Student: The target is a Cetobacterium phosphotyrosine protein phosphatase I domain-containing protein: MKTIAFVCRGNSFKSIICERFAKELTNDFIIVSAGTNPAEKVNDDGAKIMKAKSLSMSNYKPHSLDELPQNIDYLVKMGCAVECPFVPAKETIDFDMDKYPANTFEEKELIVNLLEKKVKEFIKSITK

The starting 90-residue minibinder is: SMAARRARRLAELFDEALAATLRGIAAGDTPRVAKARAFKKLRRQTVDLYRAQGLPVDDALEAYLALIGRIRKILRELGLSDPPDDPNND

Predicted structure:
Amino acid sequence: MKTIAFVCRGNSFKSIICERFAKELTNDFIIVSAGTNPAEKVNDDGAKIMKAKSLSMSNYKPHSLDELPQNIDYLVKMGCAVECPFVPAKETIDFDMDKYPANTFEEKELIVNLLEKKVKEFIKSITK
Amino acid sequence: SMAARRARRLAELFDEALAATLRGIAAGDTPRVAKARAFKKLRRQTVDLYRAQGLPVDDALEAYLALIGRIRKILRELGLSDPPDDPNND
Repeated sequence: MKTIAFVCRGNSFKSIICERFAKELTNDFIIVSAGTNPAEKVNDDGAKIMKAKSLSMSNYKPHSLDELPQNIDYLVKMGCAVECPFVPAKETIDFDMDKYPANTFEEKELIVNLLEKKVKEFIKSITK
Repeated sequence: SMAARRARRLAELFDEALAATLRGIAAGDTPRVAKARAFKKLRRQTVDLYRAQGLPVDDALEAYLALIGRIRKILRELGLSDPPDDPNND
């Protein structure tokens, strides 16, 4: 069973929400997320947005990179600012999210919708 | 091409929104208020542009989000920013 790891800086919004969407879409992968500098909890606005989509984040918390499994088949980064020097992976994919601001609730809503689209496309591309 | 015309129009919308934001601030609006007004108009214009070309609203909203990101970056470089981005948003 192949492993997908979603990584950003805080693992409180972008990467952890990607993990949640991916787990909803498939049971064929080990799906995890982590941050280079993890926050203490899931972003409150992100959790509200996901709850409105019936995708609860209540059992999710940020993790550091050293909590990732040893064998990563797909490493998915949330932008070029994320560095994963200790995460060997067979393939690395960049969702290029750094250009999108997350200052307001509306911006976070737009980001969550974009992440859902990107995760769906990614899962489709690696499954037949 | 439609793609080339769309890119030129997006550049014009970007310039108009940035200029409107800066004018609002110069006239005494807070950066938050000036941005809110200009961004609401920019969103509508971007959606209208994409719909006129038969493109999905989701693609328009992605383009809009990128445009406001660029405006926010310029405003930060000019010292006209909102409070810093929440690091927990990553």

Where do they meet?

Tutor: The binder's third helix lies against the target's Tyr100–Asn103 loop and the following helix, while its tail reaches the target's Cys8–Lys14 region. All structures and binding changes here are computed, with no measurement to confirm them.

Student: Binder Gly69 grazes target Lys99 and Pro101; binder Asn89 hydrogen-bonds to target Asn43 and touches Ala102. Does Gly69Phe + Asn89Leu make a better or worse binder?

Tutor: A far worse one, predictions say, with no reliable pose. Phenylalanine may crowd the target's loop, and leucine forfeits side-chain hydrogen bonding.

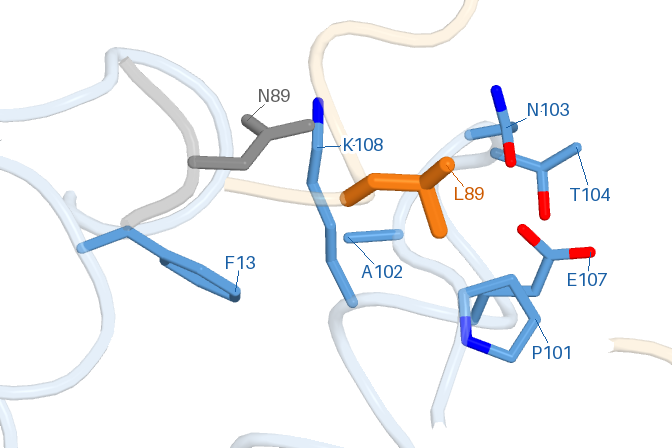
Asn89Leu near target Ala102 and Asn103, with old side chains gray, new ones orange and target residues blue. In every panel, a dashed line is a polar contact in that particular model; only those that persist from model to model count as bonds in the text.

Student: Leu61 touches target Leu110, as does Leu65, which also meets Tyr100, Pro101 and Glu107. Is Leu61Val + Leu65His deleterious?

Tutor: Yes, severely in the model, which cannot place it confidently. Polar histidine may suit this largely hydrophobic patch poorly.

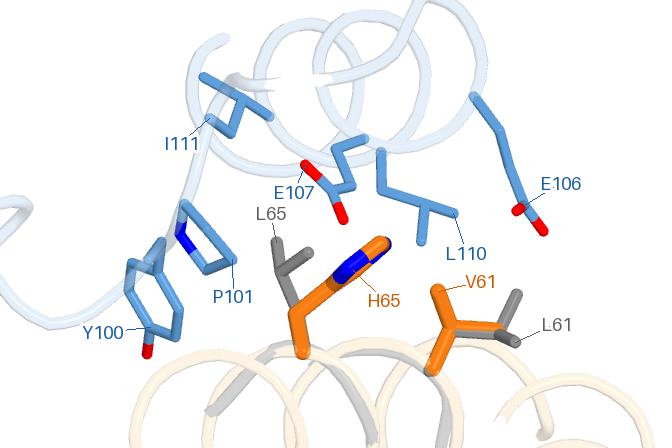
Leu61Val + Leu65His near target Tyr100 and Leu110.

Student: Gly69 skims the target's loop; Pro83 has no steady partner. Is Gly69Ala + Pro83Tyr harmful or helpful?

Tutor: Very harmful, apparently: no dependable pose is predicted. Either a methyl crowds the interface or losing proline loosens the tail.

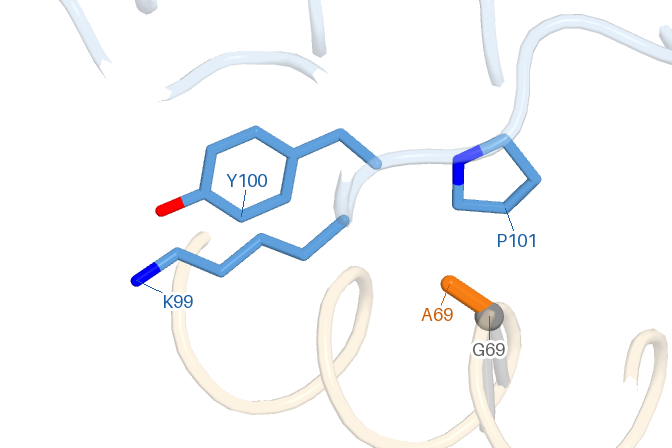
Gly69Ala beside target Lys99, Tyr100 and Pro101.

Student: Arg32 makes no lasting contact; Asp85 hydrogen-bonds to target Asn103. Should Arg32Lys + Asp85Glu enhance or reduce affinity?

Tutor: It is expected to enhance it, and becomes the current lead. Lys32 stays unengaged, Glu85 only brushes target Pro101 through Asn103, and binder Asp90 gains a backbone hydrogen bond with target Asn11. The tail may settle better, but neither substitution earns separate credit.

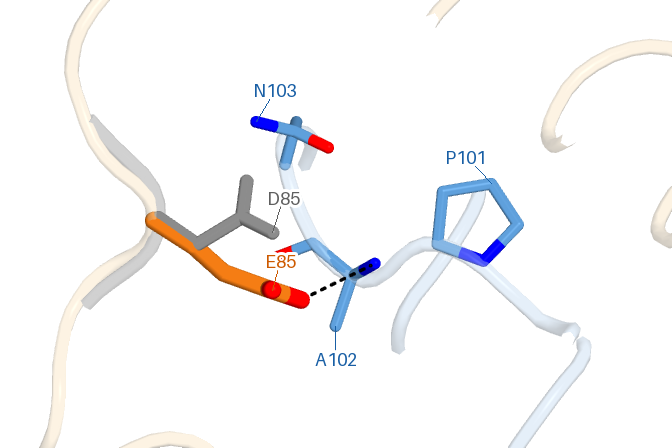
Asp85Glu beside target Pro101, Ala102 and Asn103.

Student: Asp59 forms a salt bridge with target Lys117. Is Asp59Arg better or worse?

Tutor: Much worse, by prediction. Arginine hardly reaches Lys117, and repulsion probably replaces attraction.

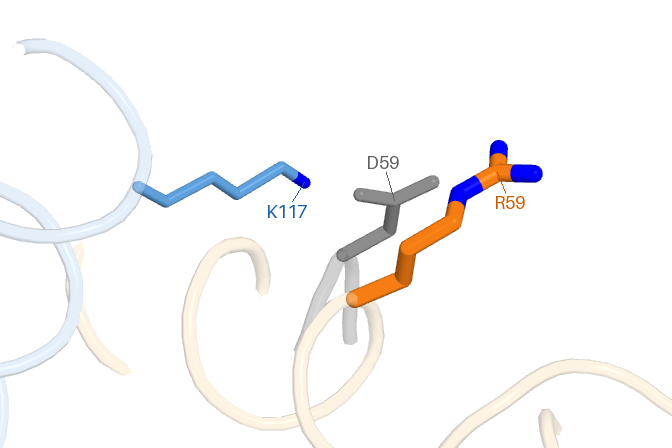
Asp59Arg with target Lys117.

Student: Is Gly69Met alone, at that light contact with target Lys99 and Pro101, deleterious?

Tutor: Yes, strongly in the predictions, leaving no credible pose. This isolates position 69 and suggests little room there, consistent with the phenylalanine and alanine candidates.

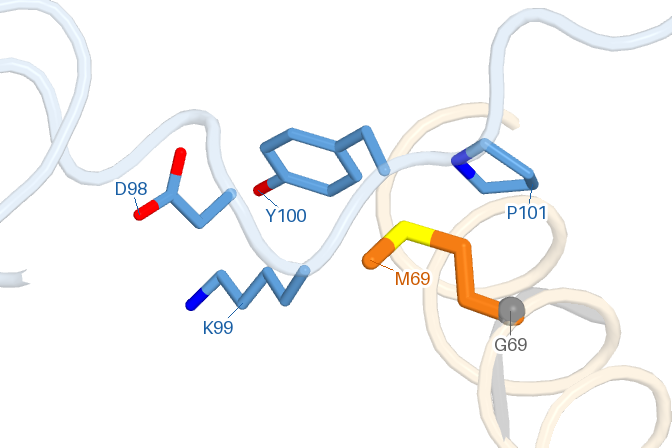
Gly69Met near target Lys99 and Pro101.

Student: Glu62 hydrogen-bonds to target Tyr100 and packs against it and Leu114; Glu85 brushes the Asn103 loop. Is Glu62Met + Glu85Asp harmful or helpful?

Tutor: Harmful, the model suggests. Asp85 regains its Asn103 bond and Met62 adds packing against Leu110, but the Tyr100 hydrogen bond goes, along with the Asp59–Lys117 bridge and binder Tyr64's contact with Leu110. Hydrophobic contact seems a poor substitute for those polar anchors.

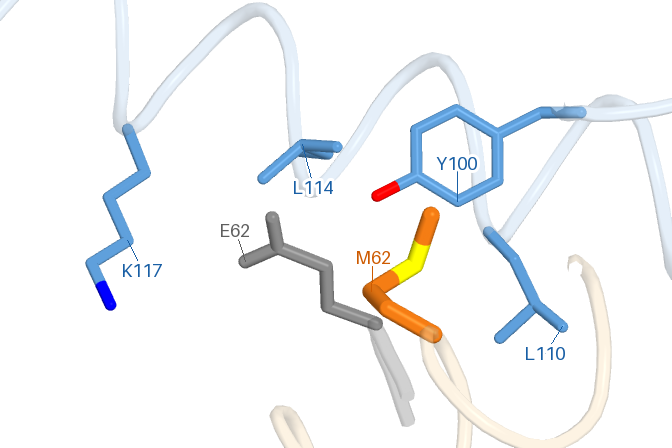
Glu62Met among target Tyr100, Leu110 and Leu114.

Student: Asp82 just grazes target Asn103. Should Asp82Asn raise or lower affinity?

Tutor: Neither is expected, so the current lead stays. Asn82 has no steady partner, while Asp90 trades backbone bonds to target Asn11 and Ser12 for one to Lys14 and a bridge to Arg9. The charge at 82 looks dispensable.

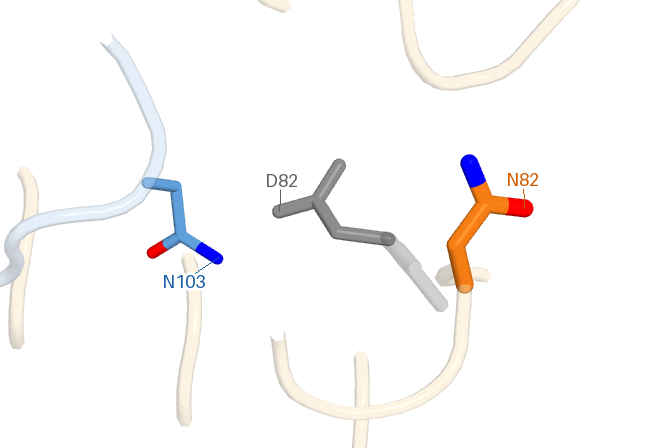
Asp82Asn near target Asn103.

Student: Asp59 pairs with target Lys117; Arg72 bridges to Glu107 and rests on Pro101 and Asn103. Is Asp59Glu + Arg72His better or worse?

Tutor: Worse, as modelled. Glu59 disengages and His72 keeps only Pro101. Both salt bridges vanish, so retaining charge at 59 may not suffice.

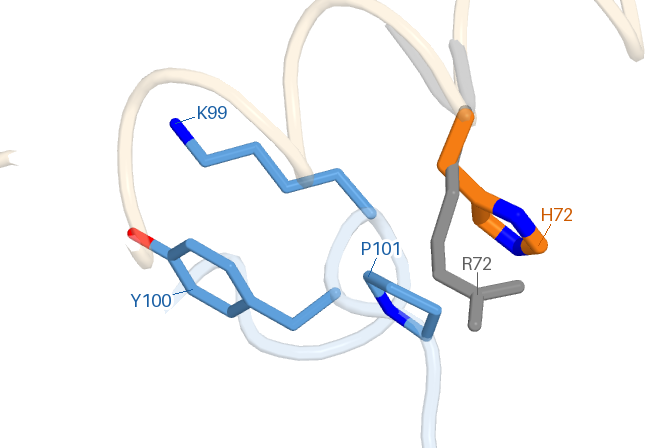
Arg72His near target Tyr100 and Pro101.

Student: Glu62 holds target Tyr100; Ile68 sits against Pro101 and Glu107. Is Glu62Lys + Ile68Asn deleterious?

Tutor: Yes, heavily: no convincing pose is predicted. Lysine brings positive charge near target Lys117 and Lys118, and asparagine sacrifices hydrophobic packing; either could matter.

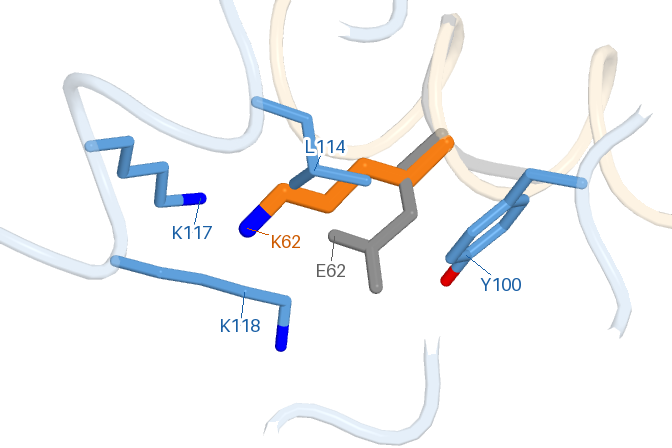
Glu62Lys near target Tyr100, Lys117 and Lys118.

Student: Arg72 pairs with target Glu107; Asp86 skims target Asn43. Is Arg72Leu + Asp86Glu harmful or helpful?

Tutor: Very harmful by prediction, with no settled pose. Leucine offers Glu107 no polar partner, though Glu86 may contribute.

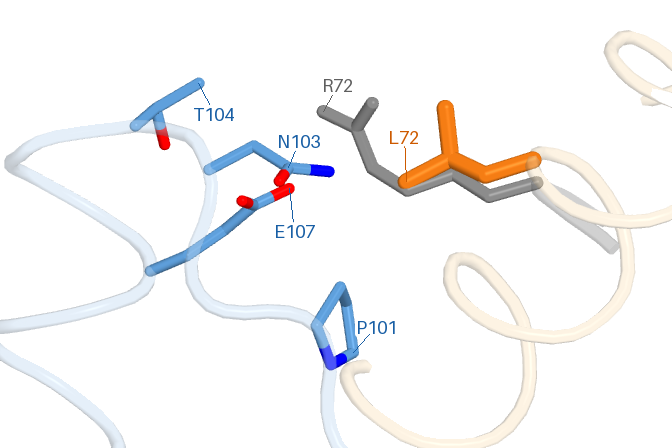
Arg72Leu near target Asn103 and Glu107.

Student: Leu55 has no steady partner; Glu85 lightly meets the target's Asn103 loop. Should Leu55Val + Glu85Asp enhance or reduce affinity?

Tutor: Neither, it is predicted, and the current lead stays. Val55 remains unengaged and Asp85 recovers its Asn103 bond. Either acid seems acceptable, which casts suspicion on Met62 earlier and leaves the gain from Arg32Lys + Asp85Glu poorly explained.

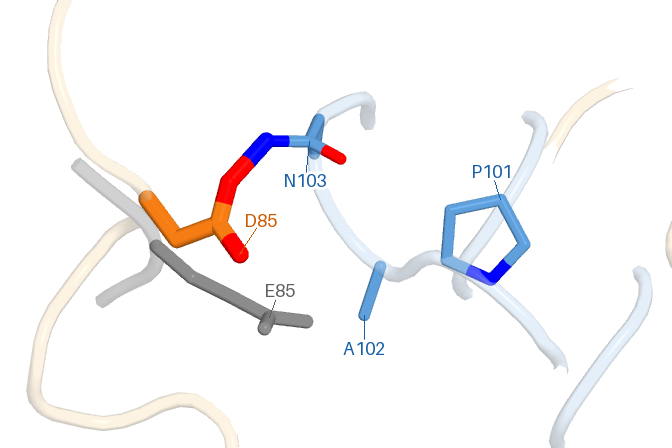
Glu85Asp beside target Ala102 and Asn103.

Student: Glu62 bonds to target Tyr100. Asp90 touches target Arg9, bridges to Lys14 and makes backbone bonds with Asn11, Ser12 and Phe13. Is Glu62Lys + Asp90Gly better or worse?

Tutor: Far worse in the model, with no trustworthy pose. Glycine removes an acidic side chain from a loop of the kind that binds phosphate, but Lys62 could also be responsible.

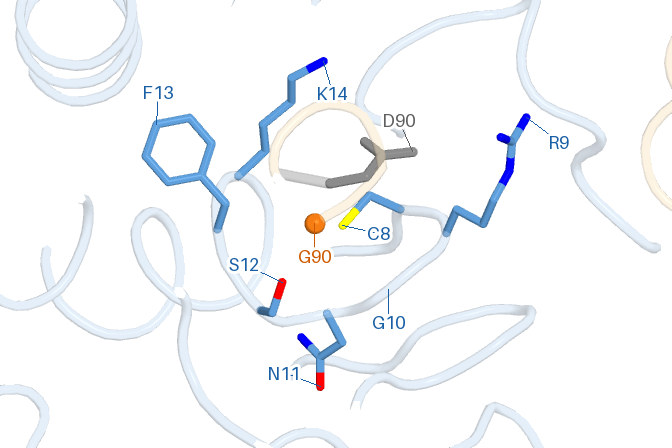
Asp90Gly at the target's Cys8–Lys14 region.

Student: Binder Arg43, on the second helix, bridges to target Glu106. Is Arg43Tyr deleterious?

Tutor: Yes, greatly, and the predicted pose becomes unreliable. Tyrosine cannot supply the positive charge that Glu106 seems to need.

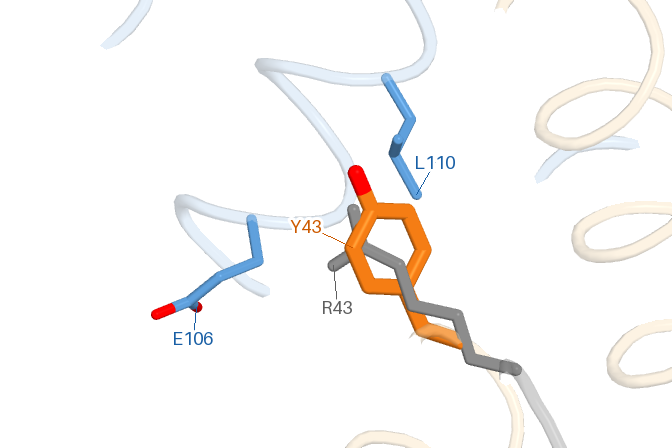
Arg43Tyr near target Glu106 and Leu110.

Student: Leu61 rests on target Leu110; Asn88 makes backbone hydrogen bonds with target Ser12 and Asn43. Is Leu61Asp + Asn88Tyr harmful or helpful?

Tutor: Helpful, according to the predictions, making it the current lead. Tyr88 keeps the Ser12 bond, hydrogen-bonds to target Asn37 and packs against Gly10, Pro38 and Ala39. Asp61 still touches Leu110, now joined by binder Arg43, although Leu65 loses Pro101 and Asp90 its backbone bonds to Asn11 and Ser12. The ring's added surface could explain the gain, but neither substitution appears alone.

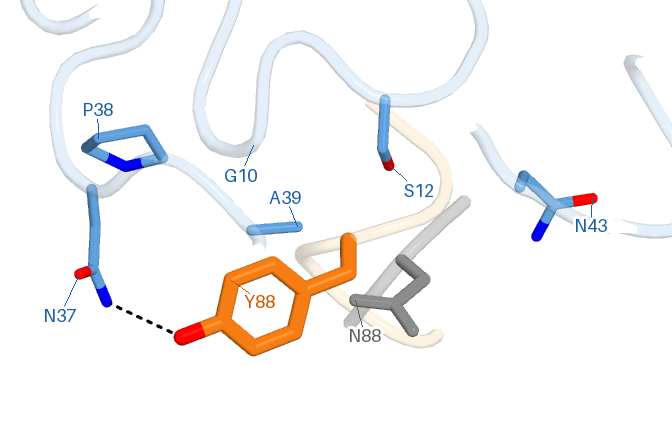
Asn88Tyr among target Gly10, Ser12, Asn37, Pro38 and Ala39.

Student: Leu65 now contacts target Tyr100, Leu110 and Ile111; Glu85 grazes Ala102. Should Leu65Val + Glu85Tyr enhance or reduce affinity?

Tutor: A large reduction is expected, without a reliable pose. Valine may be too short to fill the patch, or Tyr85 may disturb the tail.

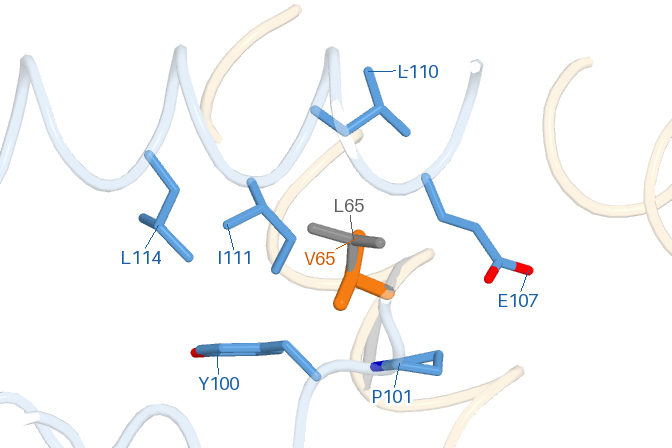
Leu65Val among target Tyr100, Leu110 and Ile111.

Student: Glu85 skims target Ala102; Asp90 has a backbone bond with Lys14. Is Glu85Arg + Asp90Tyr better or worse?

Tutor: Worse, by prediction. Arg85 only brushes Tyr100, Ala102 and Asn103, while Tyr90 leaves Lys14 for Ala102. A less acidic tail probably suits this basic region less well.

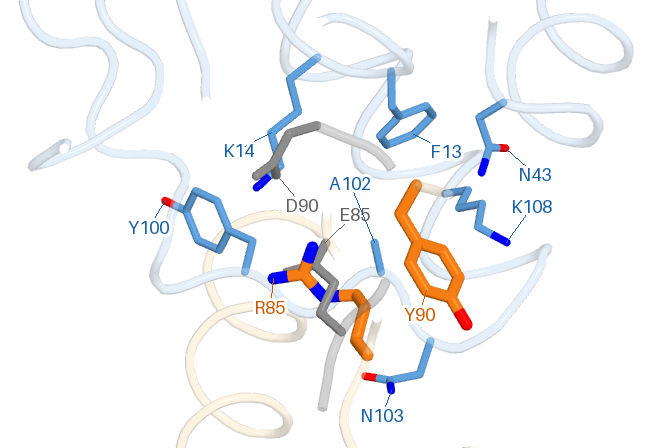
Glu85Arg + Asp90Tyr near target Lys14, Ala102 and Asn103.

Student: Arg72 lies against target Pro101 and Asn103 and bridges to Glu107. Is Arg72Tyr deleterious?

Tutor: No, it is predicted to be advantageous and becomes the current lead. Tyr72 packs against all three and hydrogen-bonds to Glu107, though Tyr88 loses target Gly10. Tyrosine seems to combine broad packing with a polar group that reaches Glu107, which histidine and leucine may not manage.

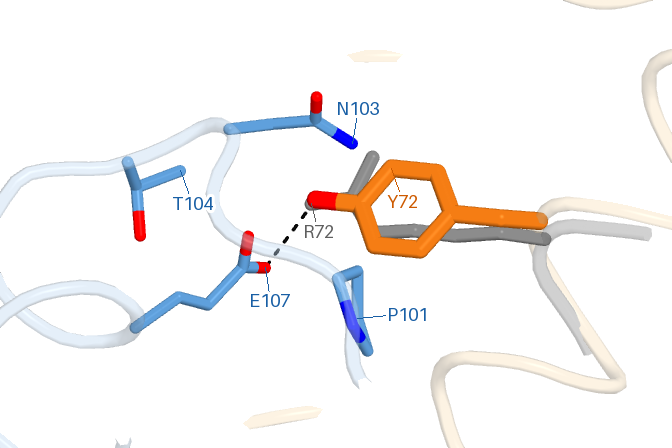
Arg72Tyr among target Pro101, Asn103 and Glu107.

Student: Which design is best overall?

Tutor: That one, carrying Arg32Lys + Leu61Asp + Arg72Tyr + Asp85Glu + Asn88Tyr. Its modelled interface is confident, and it is predicted to bind far better than the start: SMAARRARRLAELFDEALAATLRGIAAGDTPKVAKARAFKKLRRQTVDLYRAQGLPVDDADEAYLALIGRIYKILRELGLSDPPEDPYND

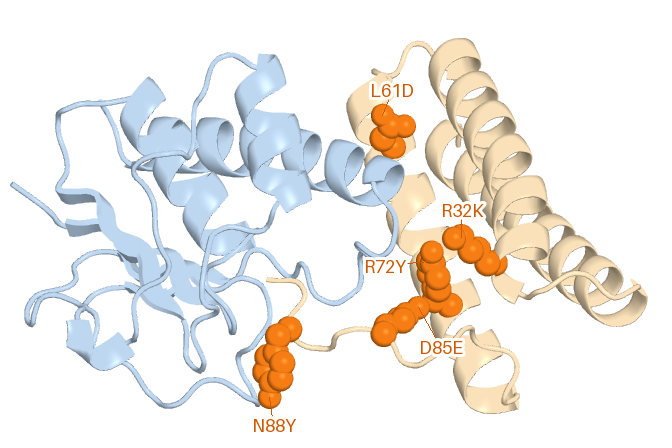
The final complex, with the target pale blue, the binder pale orange and substituted side chains as orange spheres.

Student: What does this target want from a binder?

Tutor: The predictions favor hydrophobic packing framed by polar anchors. Binder Leu65 covers target Tyr100, Leu110 and Ile111, Ile68 meets Pro101, and Gly69 probably leaves clearance. Around them, Arg43 pairs with target Glu106, Asp59 with Lys117, Glu62 with Tyr100 and Tyr72 with Glu107. In the tail, they favor Asp90 against target Arg9 and Lys14, and Tyr88, which ends up against Arg9, though its gain came together with Asp61.

The clearest things to avoid are bulk at 69, positive charge at 59 and losing the arginine at 43. Paired substitutions also argue, less firmly, against shortening Leu65 or making it polar, and against removing the acids at 62 and 90.